Designing a minibinder for a deazaflavin-dependent oxidoreductase

A tryptophan sits on a strand of this target, offering a broad aromatic ring in a neighborhood that also holds charged side chains and loops rich in hydrogen-bonding groups. The protein is a bacterial deazaflavin-dependent oxidoreductase of the nitroreductase family, and its prospective partner is a 63-residue minibinder. However plausible they look, all the structures and binding effects here are computed, not measured.

The target sequence: MNFASRETVADERVLYLTTTGRRTGLPREIEIWFAVWCERLYLFAETGEAANWVKNIRRNPRVSIRIGGWRVDATARVLDRHNDRKLWDQVAEIAIRKYGWGDGLPVEITPLSSCAPHCHSSIERGAGH

The starting binder: SEEVERLKEEIKSKGYIQISFNEEDGSWSIFVMYVRDDDLKLLYVDGARSEAEILRRAIEELQ

Structure prediction before any mutation:
């Protein structure tokens, strides 16, 4: 199951992210706001790279998510302002619409069991780019 | 603990909370987003030695 196949997932106000503690190896669960875009989830770190959960992800990008009664194993990718500019701006706009806040460092969450999604705005390139 | 869960519920009644543990120095921090006077407010507190302590400090700051 991918995140976007469930419209009720987008209506949830929070999800629960479990990362692996970068020193202890223990599971660390936090409650966090999120955006849904292109069948993936995006989380936002208010303190950017200083956020403990971001530091944990940098050490081990395997995470799990609890949302809407579902638990999903996933991988996390910290977005890069330079290389991911368009995606960054898009998911920040969604967060602003949903919560009134979108200033955090975006982190992309991709389910381990899903195929890569196709979005109208970004991925399908024909000949010539 | 039962105290920690009670304190969490009290703060959650006021807004969004994110509690985290700093693996590097063993400290606890909390981030709270809440609405006051139709305005979104942010609170960040860190440096506590326990989860219960960071929650108590946050509750005091929200008064």

Each variant is made from the working design, the best so far, and compared with it. Mutations are always in the binder. At the outset, the model cannot place the binder on the target with any certainty.

What happens on changing methionine 33 to isoleucine, on the binder's second strand? Prediction: the variant is less likely to bind, by the model. Neither version has a reliable position on the target, so contacts cannot explain the difference.

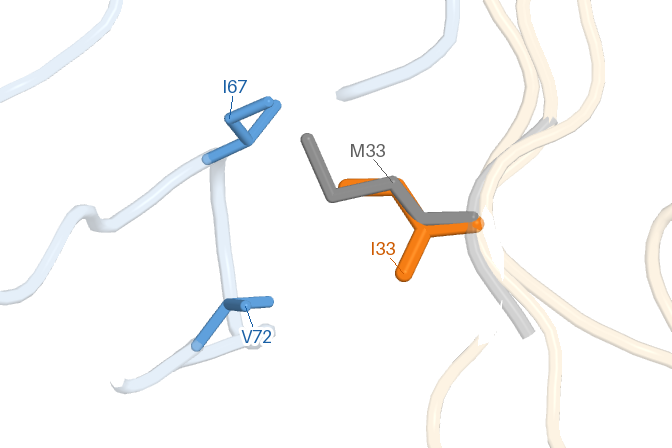
Methionine 33 to isoleucine, with target Ile67 and Val72; close-ups show the old side chain in gray, the new one in orange and target residues in blue. Dashes in these pictures mark polar contacts in a single prediction; the discussion ignores those that don't recur across predictions.

What about isoleucine 17 to glutamate, which puts a charge on the first strand? Prediction: this variant is expected to bind worse. Its placement is still uncertain, and the starting sequence remains the working design.

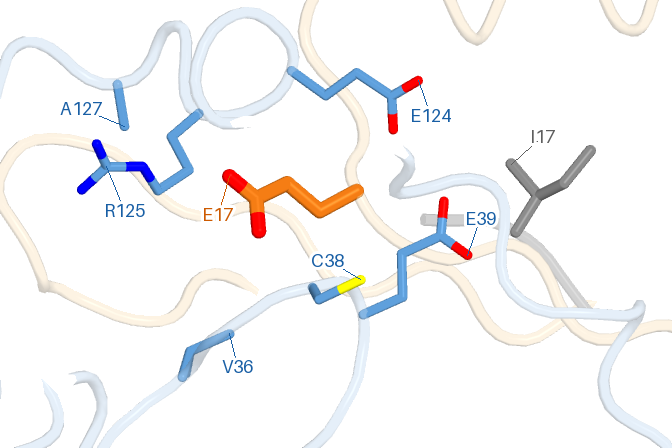
Isoleucine 17 to glutamate, with target Val36, Cys38, Glu39 and Arg125.

How does lysine 12 to glutamate, a charge reversal on the first helix, fare alongside methionine 33 to isoleucine? Prediction: binding becomes less likely, by the model. There are again no trustworthy contacts to interpret, and the pair is dropped.

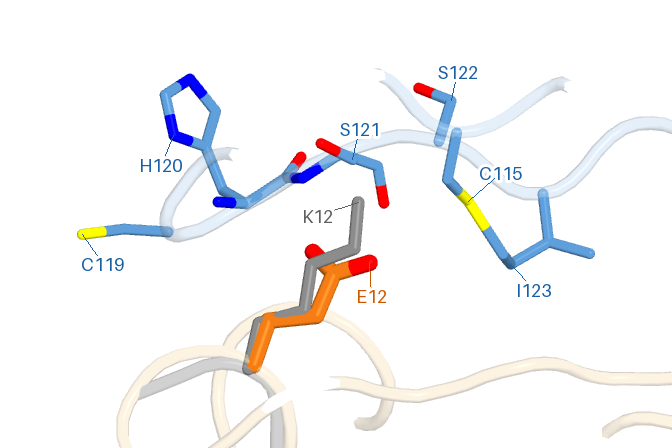
Lysine 12 to glutamate, with target Cys115, Cys119, His120 and Ile123.

What comes of changing tyrosine 16 to leucine, on the first strand, where the ring has no established partners? Prediction: the modelled interface improves, and this becomes the working design. The binder now takes up a definite position, with its Leu16 against target Arg13, Val14, Trp33 and Tyr99. Leucine plausibly suits the nonpolar surfaces there, though that does not explain its advantage over tyrosine.

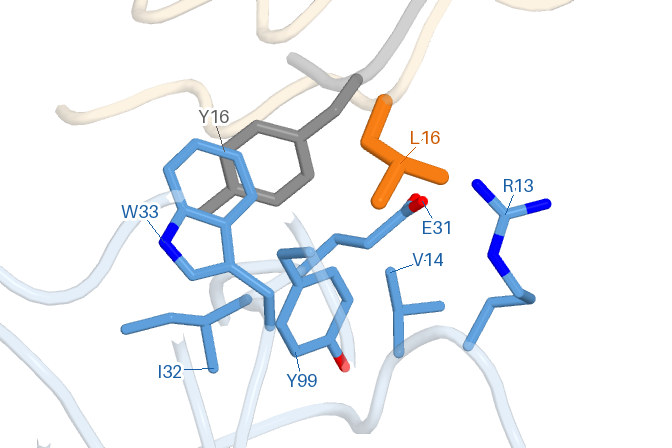
Tyrosine 16 to leucine, with target Arg13, Val14, Trp33 and Tyr99.

On the same strand, binder Gln18 rests against target Ile32 and Trp33. What does glutamine 18 to tyrosine do? Prediction: the variant is far less likely to bind, by the model. The binder loses its defined placement, perhaps because a rigid ring cannot fit where the slender glutamine does.

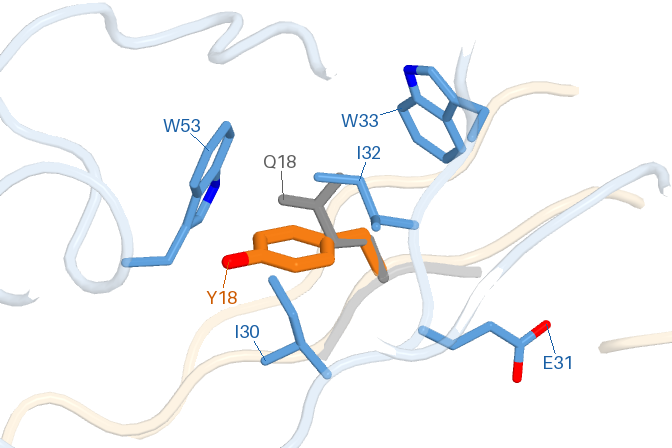
Glutamine 18 to tyrosine, with target Ile30, Glu31, Ile32, Trp33 and Trp53.

Lys12, on the binder's first helix, forms a salt bridge with target Glu31. Does changing lysine 12 to arginine matter? Prediction: the modelled interface improves greatly, and the mutation is carried forward. Arg12 makes the same salt bridge, so the contacts alone do not account for so large a gain. Its flat guanidinium group may meet the carboxylate with better geometry.

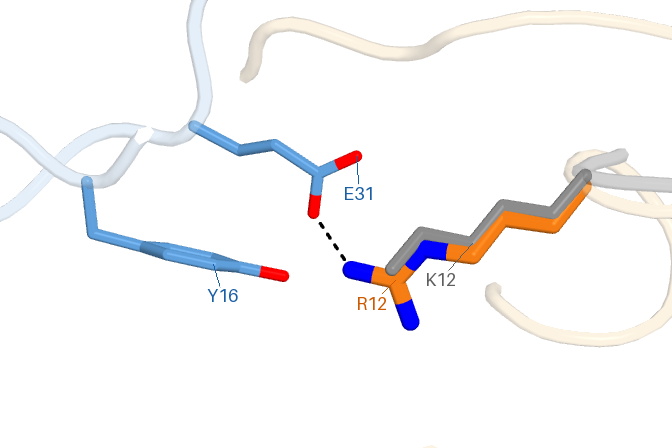
Lysine 12 to arginine, with target Tyr16 and Glu31.

Binder Glu23, in a loop, hydrogen bonds to the target backbone from Arg22 to Thr24 and pairs with target Arg28, while binder Arg12 holds target Glu31. What follows from glutamate 23 to aspartate together with arginine 12 to aspartate? Prediction: the modelled interface deteriorates. Asp23 keeps the hydrogen bonds and salt bridge but packs less against Arg28, Asp12 has no lasting partner, and contacts along the binder's first strand shift. Putting an acid near Glu31 is the likelier cause, although the mutations are not tested separately.

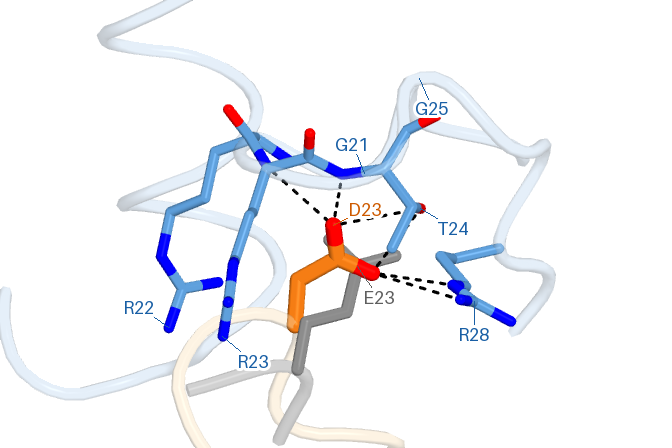
Glutamate 23 to aspartate, with target Gly21, Arg22, Arg23, Thr24 and Arg28.

Binder Gln18 now lies along target Ile30 through Trp33, and Leu40, on the binder's third strand, touches target Gly100 and Trp101. How about glutamine 18 to valine with leucine 40 to phenylalanine? Prediction: the pair is expected to bind far worse. The model no longer settles on a binding position. Valine's short reach, phenylalanine's bulk or both could be responsible.

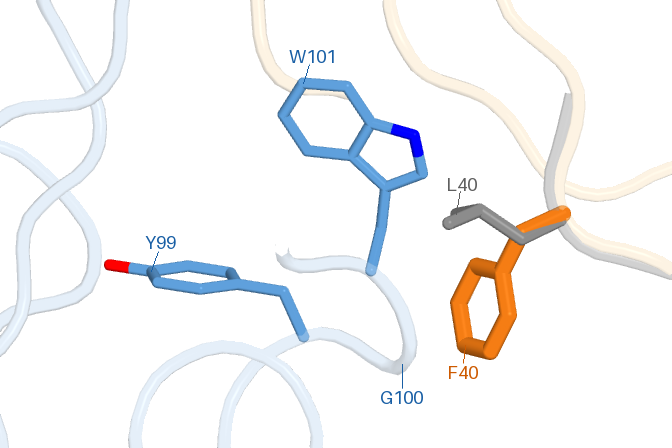
Leucine 40 to phenylalanine, with target Tyr99, Gly100 and Trp101.

On the binder's first strand, Ile19 only grazes target Ile30, and Ser20 hydrogen bonds to target Asn52. What is the effect of isoleucine 19 to valine plus serine 20 to aspartate? Prediction: binding is more likely, by the model, and both mutations join the working design. Val19 stays marginal, while Asp20 rests on Asn52 and hydrogen bonds to the backbone of target Asn52 and Trp53. Binder Gln18 gains a hydrogen bond to Trp53 and binder Met33 reaches target Trp101, though binder Glu24 loses a salt bridge to target Lys55. Carboxylates suit exposed backbone amides in a helix, so Asp20 may contribute, but the gain belongs to the pair.

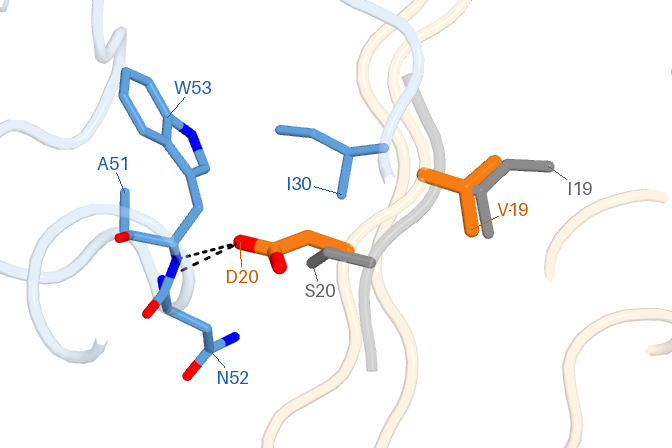
Serine 20 to aspartate and isoleucine 19 to valine, with target Ile30, Ala51, Asn52 and Trp53.

Nearby, binder Leu16 touches target Val14, Trp33 and Tyr99, and binder Ile17 leans on target Glu31. What about leucine 16 to tyrosine combined with isoleucine 17 to methionine? Prediction: the modelled interface improves, and both are kept. Tyr16 adds target Arg13 to leucine's partners, and Met17 stays on Glu31. Binder Arg12 and Gly15 gain backbone hydrogen bonds to Arg13, while binder Leu42 leaves target Trp33 and Glu46. Since leucine beat tyrosine earlier, either the preference depends on the surrounding sequence or methionine outweighs a cost of the ring.

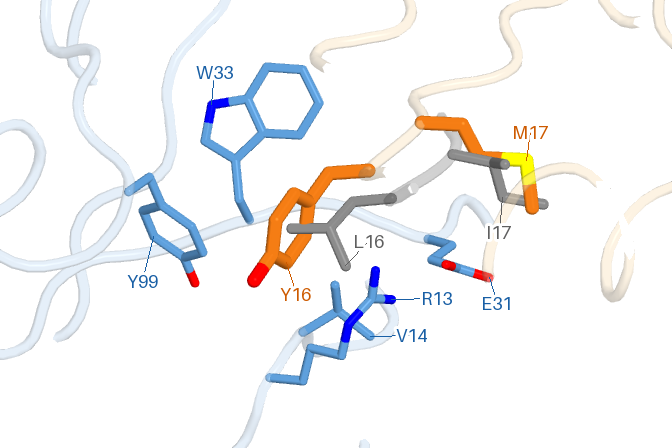
Leucine 16 to tyrosine and isoleucine 17 to methionine, with target Arg13, Val14, Glu31, Trp33 and Tyr99.

Phe31, on the binder's second strand, sits against target Glu46. How does phenylalanine 31 to tryptophan compare? Prediction: the variant is about as likely to bind, by the model, so phenylalanine stays. The new ring keeps Glu46 and hydrogen bonds to target Thr47, but binder Gln18 loses its bond to target Trp53. These changes may offset each other.

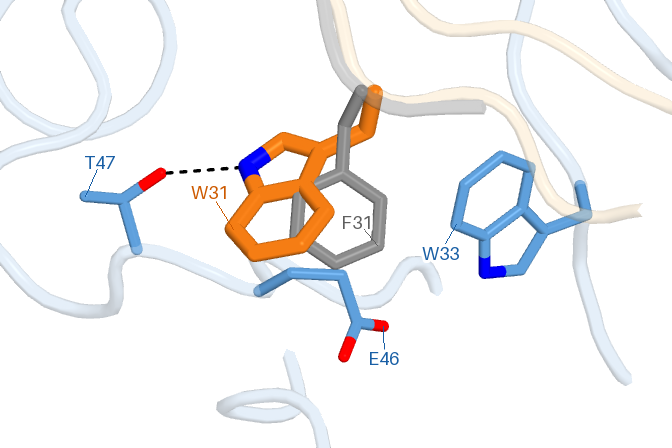
Phenylalanine 31 to tryptophan, with target Trp33, Glu46 and Thr47.

What does leucine 40 to valine do where the binder meets target Gly100 and Trp101? Prediction: the modelled interface holds roughly steady, and leucine is retained. Valine reaches the same residues, with some contacts traded elsewhere, suggesting that a smaller aliphatic side chain suffices.

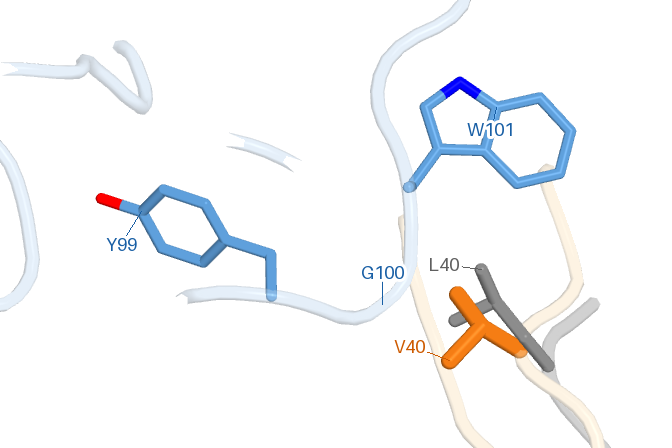
Leucine 40 to valine, with target Tyr99, Gly100 and Trp101.

Further along the third strand, binder Tyr44 contacts target Thr47. What happens with tyrosine 44 to serine? Prediction: expected binding is essentially unchanged, and the working design stands. Serine makes no persistent contact, which implies that the ring adds little there.

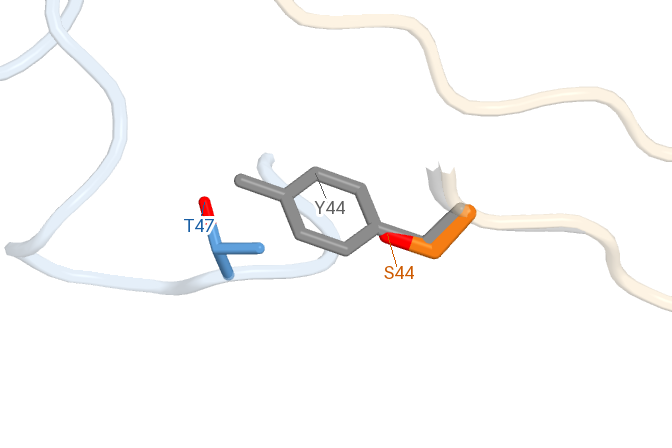
Tyrosine 44 to serine, with target Thr47.

Binder Met17 and Phe31 lie against target Glu31 and Glu46, respectively. What results from methionine 17 to arginine with phenylalanine 31 to tyrosine? Prediction: the variant is much less likely to bind, by the model. No dependable complex emerges, leaving the cause unresolved. Adding a positive charge and a hydroxyl near target acids evidently does not guarantee useful pairings.

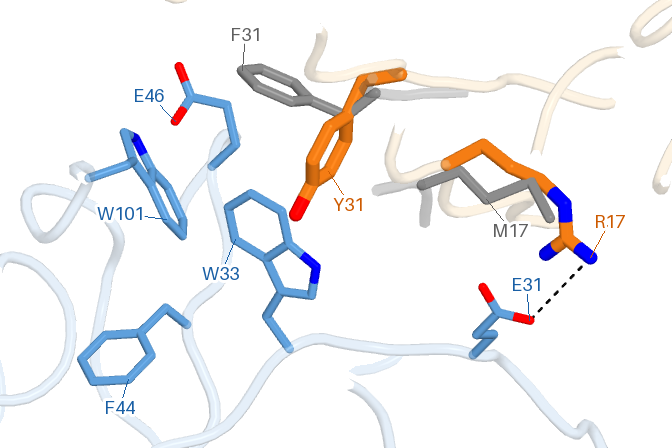
Phenylalanine 31 to tyrosine and methionine 17 to arginine, with target Glu31, Trp33, Phe44, Glu46 and Trp101.

Binder Gln18 by now touches target Ile32 and Trp33 and hydrogen bonds to target Trp53 and the backbone of Phe44. How does glutamine 18 to isoleucine fare? Prediction: the modelled interface deteriorates sharply. The binder's position becomes uncertain. Isoleucine's side chain cannot make those hydrogen bonds, and taken with the tyrosine and valine variants, this suggests a need for glutamine's shape and polar tip.

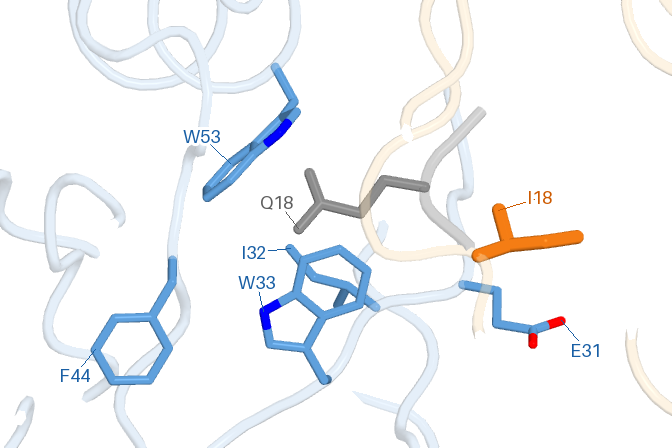
Glutamine 18 to isoleucine, with target Ile32, Trp33, Phe44 and Trp53.

Binder Glu24, in a loop, forms a salt bridge with target Arg22, and binder Met33 nestles among target Trp33, Tyr99 and Trp101. What about glutamate 24 to glutamine with methionine 33 to isoleucine? Prediction: this variant is expected to bind far worse. The model cannot place it reliably. Glutamine lacks the charge for that bridge, and branched isoleucine may fit the rings less well than flexible methionine, but their shares cannot be separated.

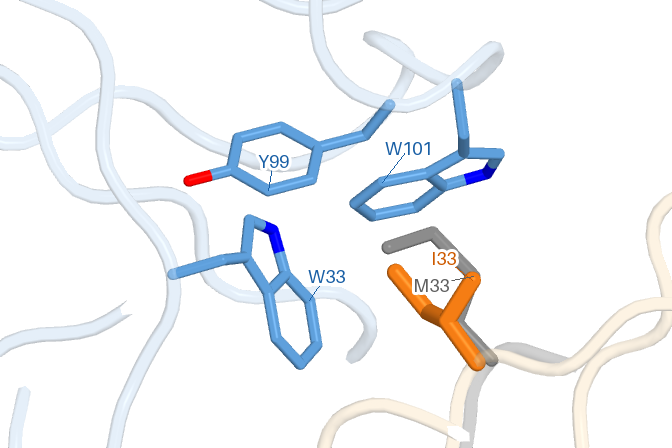
Methionine 33 to isoleucine, with target Trp33, Tyr99 and Trp101.

The best design overall carries lysine 12 to arginine, isoleucine 17 to methionine, isoleucine 19 to valine and serine 20 to aspartate, with Tyr16 restored. It has a confidently modelled interface and is predicted to bind far better than the start.

Its sequence: SEEVERLKEEIRSKGYMQVDFNEEDGSWSIFVMYVRDDDLKLLYVDGARSEAEILRRAIEELQ

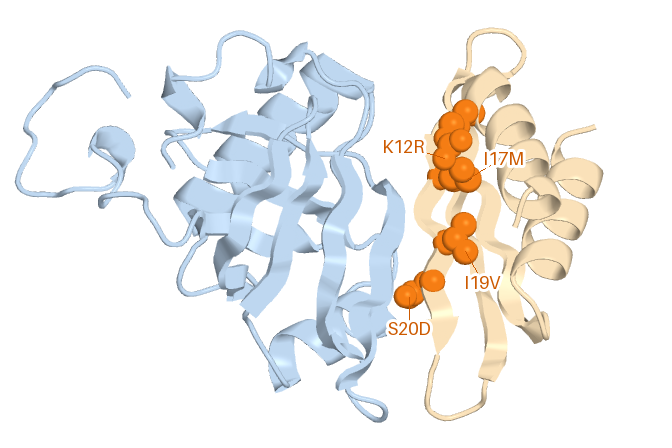
The whole final complex, with the target in pale blue, the binder in pale orange and side chains that differ from the start as orange spheres.

The predictions favor a binder that lays its first strand beside target Glu31 to Trp33. The clearest preferences are arginine at binder position 12, paired with Glu31, and glutamine at 18, bonding to target Phe44 and Trp53. Aspartate at 20, facing the target backbone at Asn52 and Trp53, is favored together with valine at 19. Position 16 takes leucine or tyrosine against target Val14, Trp33 and Tyr99, with tyrosine favored alongside methionine at 17.

The modelled complex also sets the binder's acidic Glu23 and Glu24 against the target's arginine-rich loop, and its flexible Met33 among the target's aromatic rings, though these roles are less cleanly tested. There is latitude for tryptophan at binder position 31, valine at 40 or serine at 44. The predictions argue against replacing Gln18, putting isoleucine at 33 or glutamate at 17 and, on the evidence of paired mutations only, an acid at 12 or arginine at 17.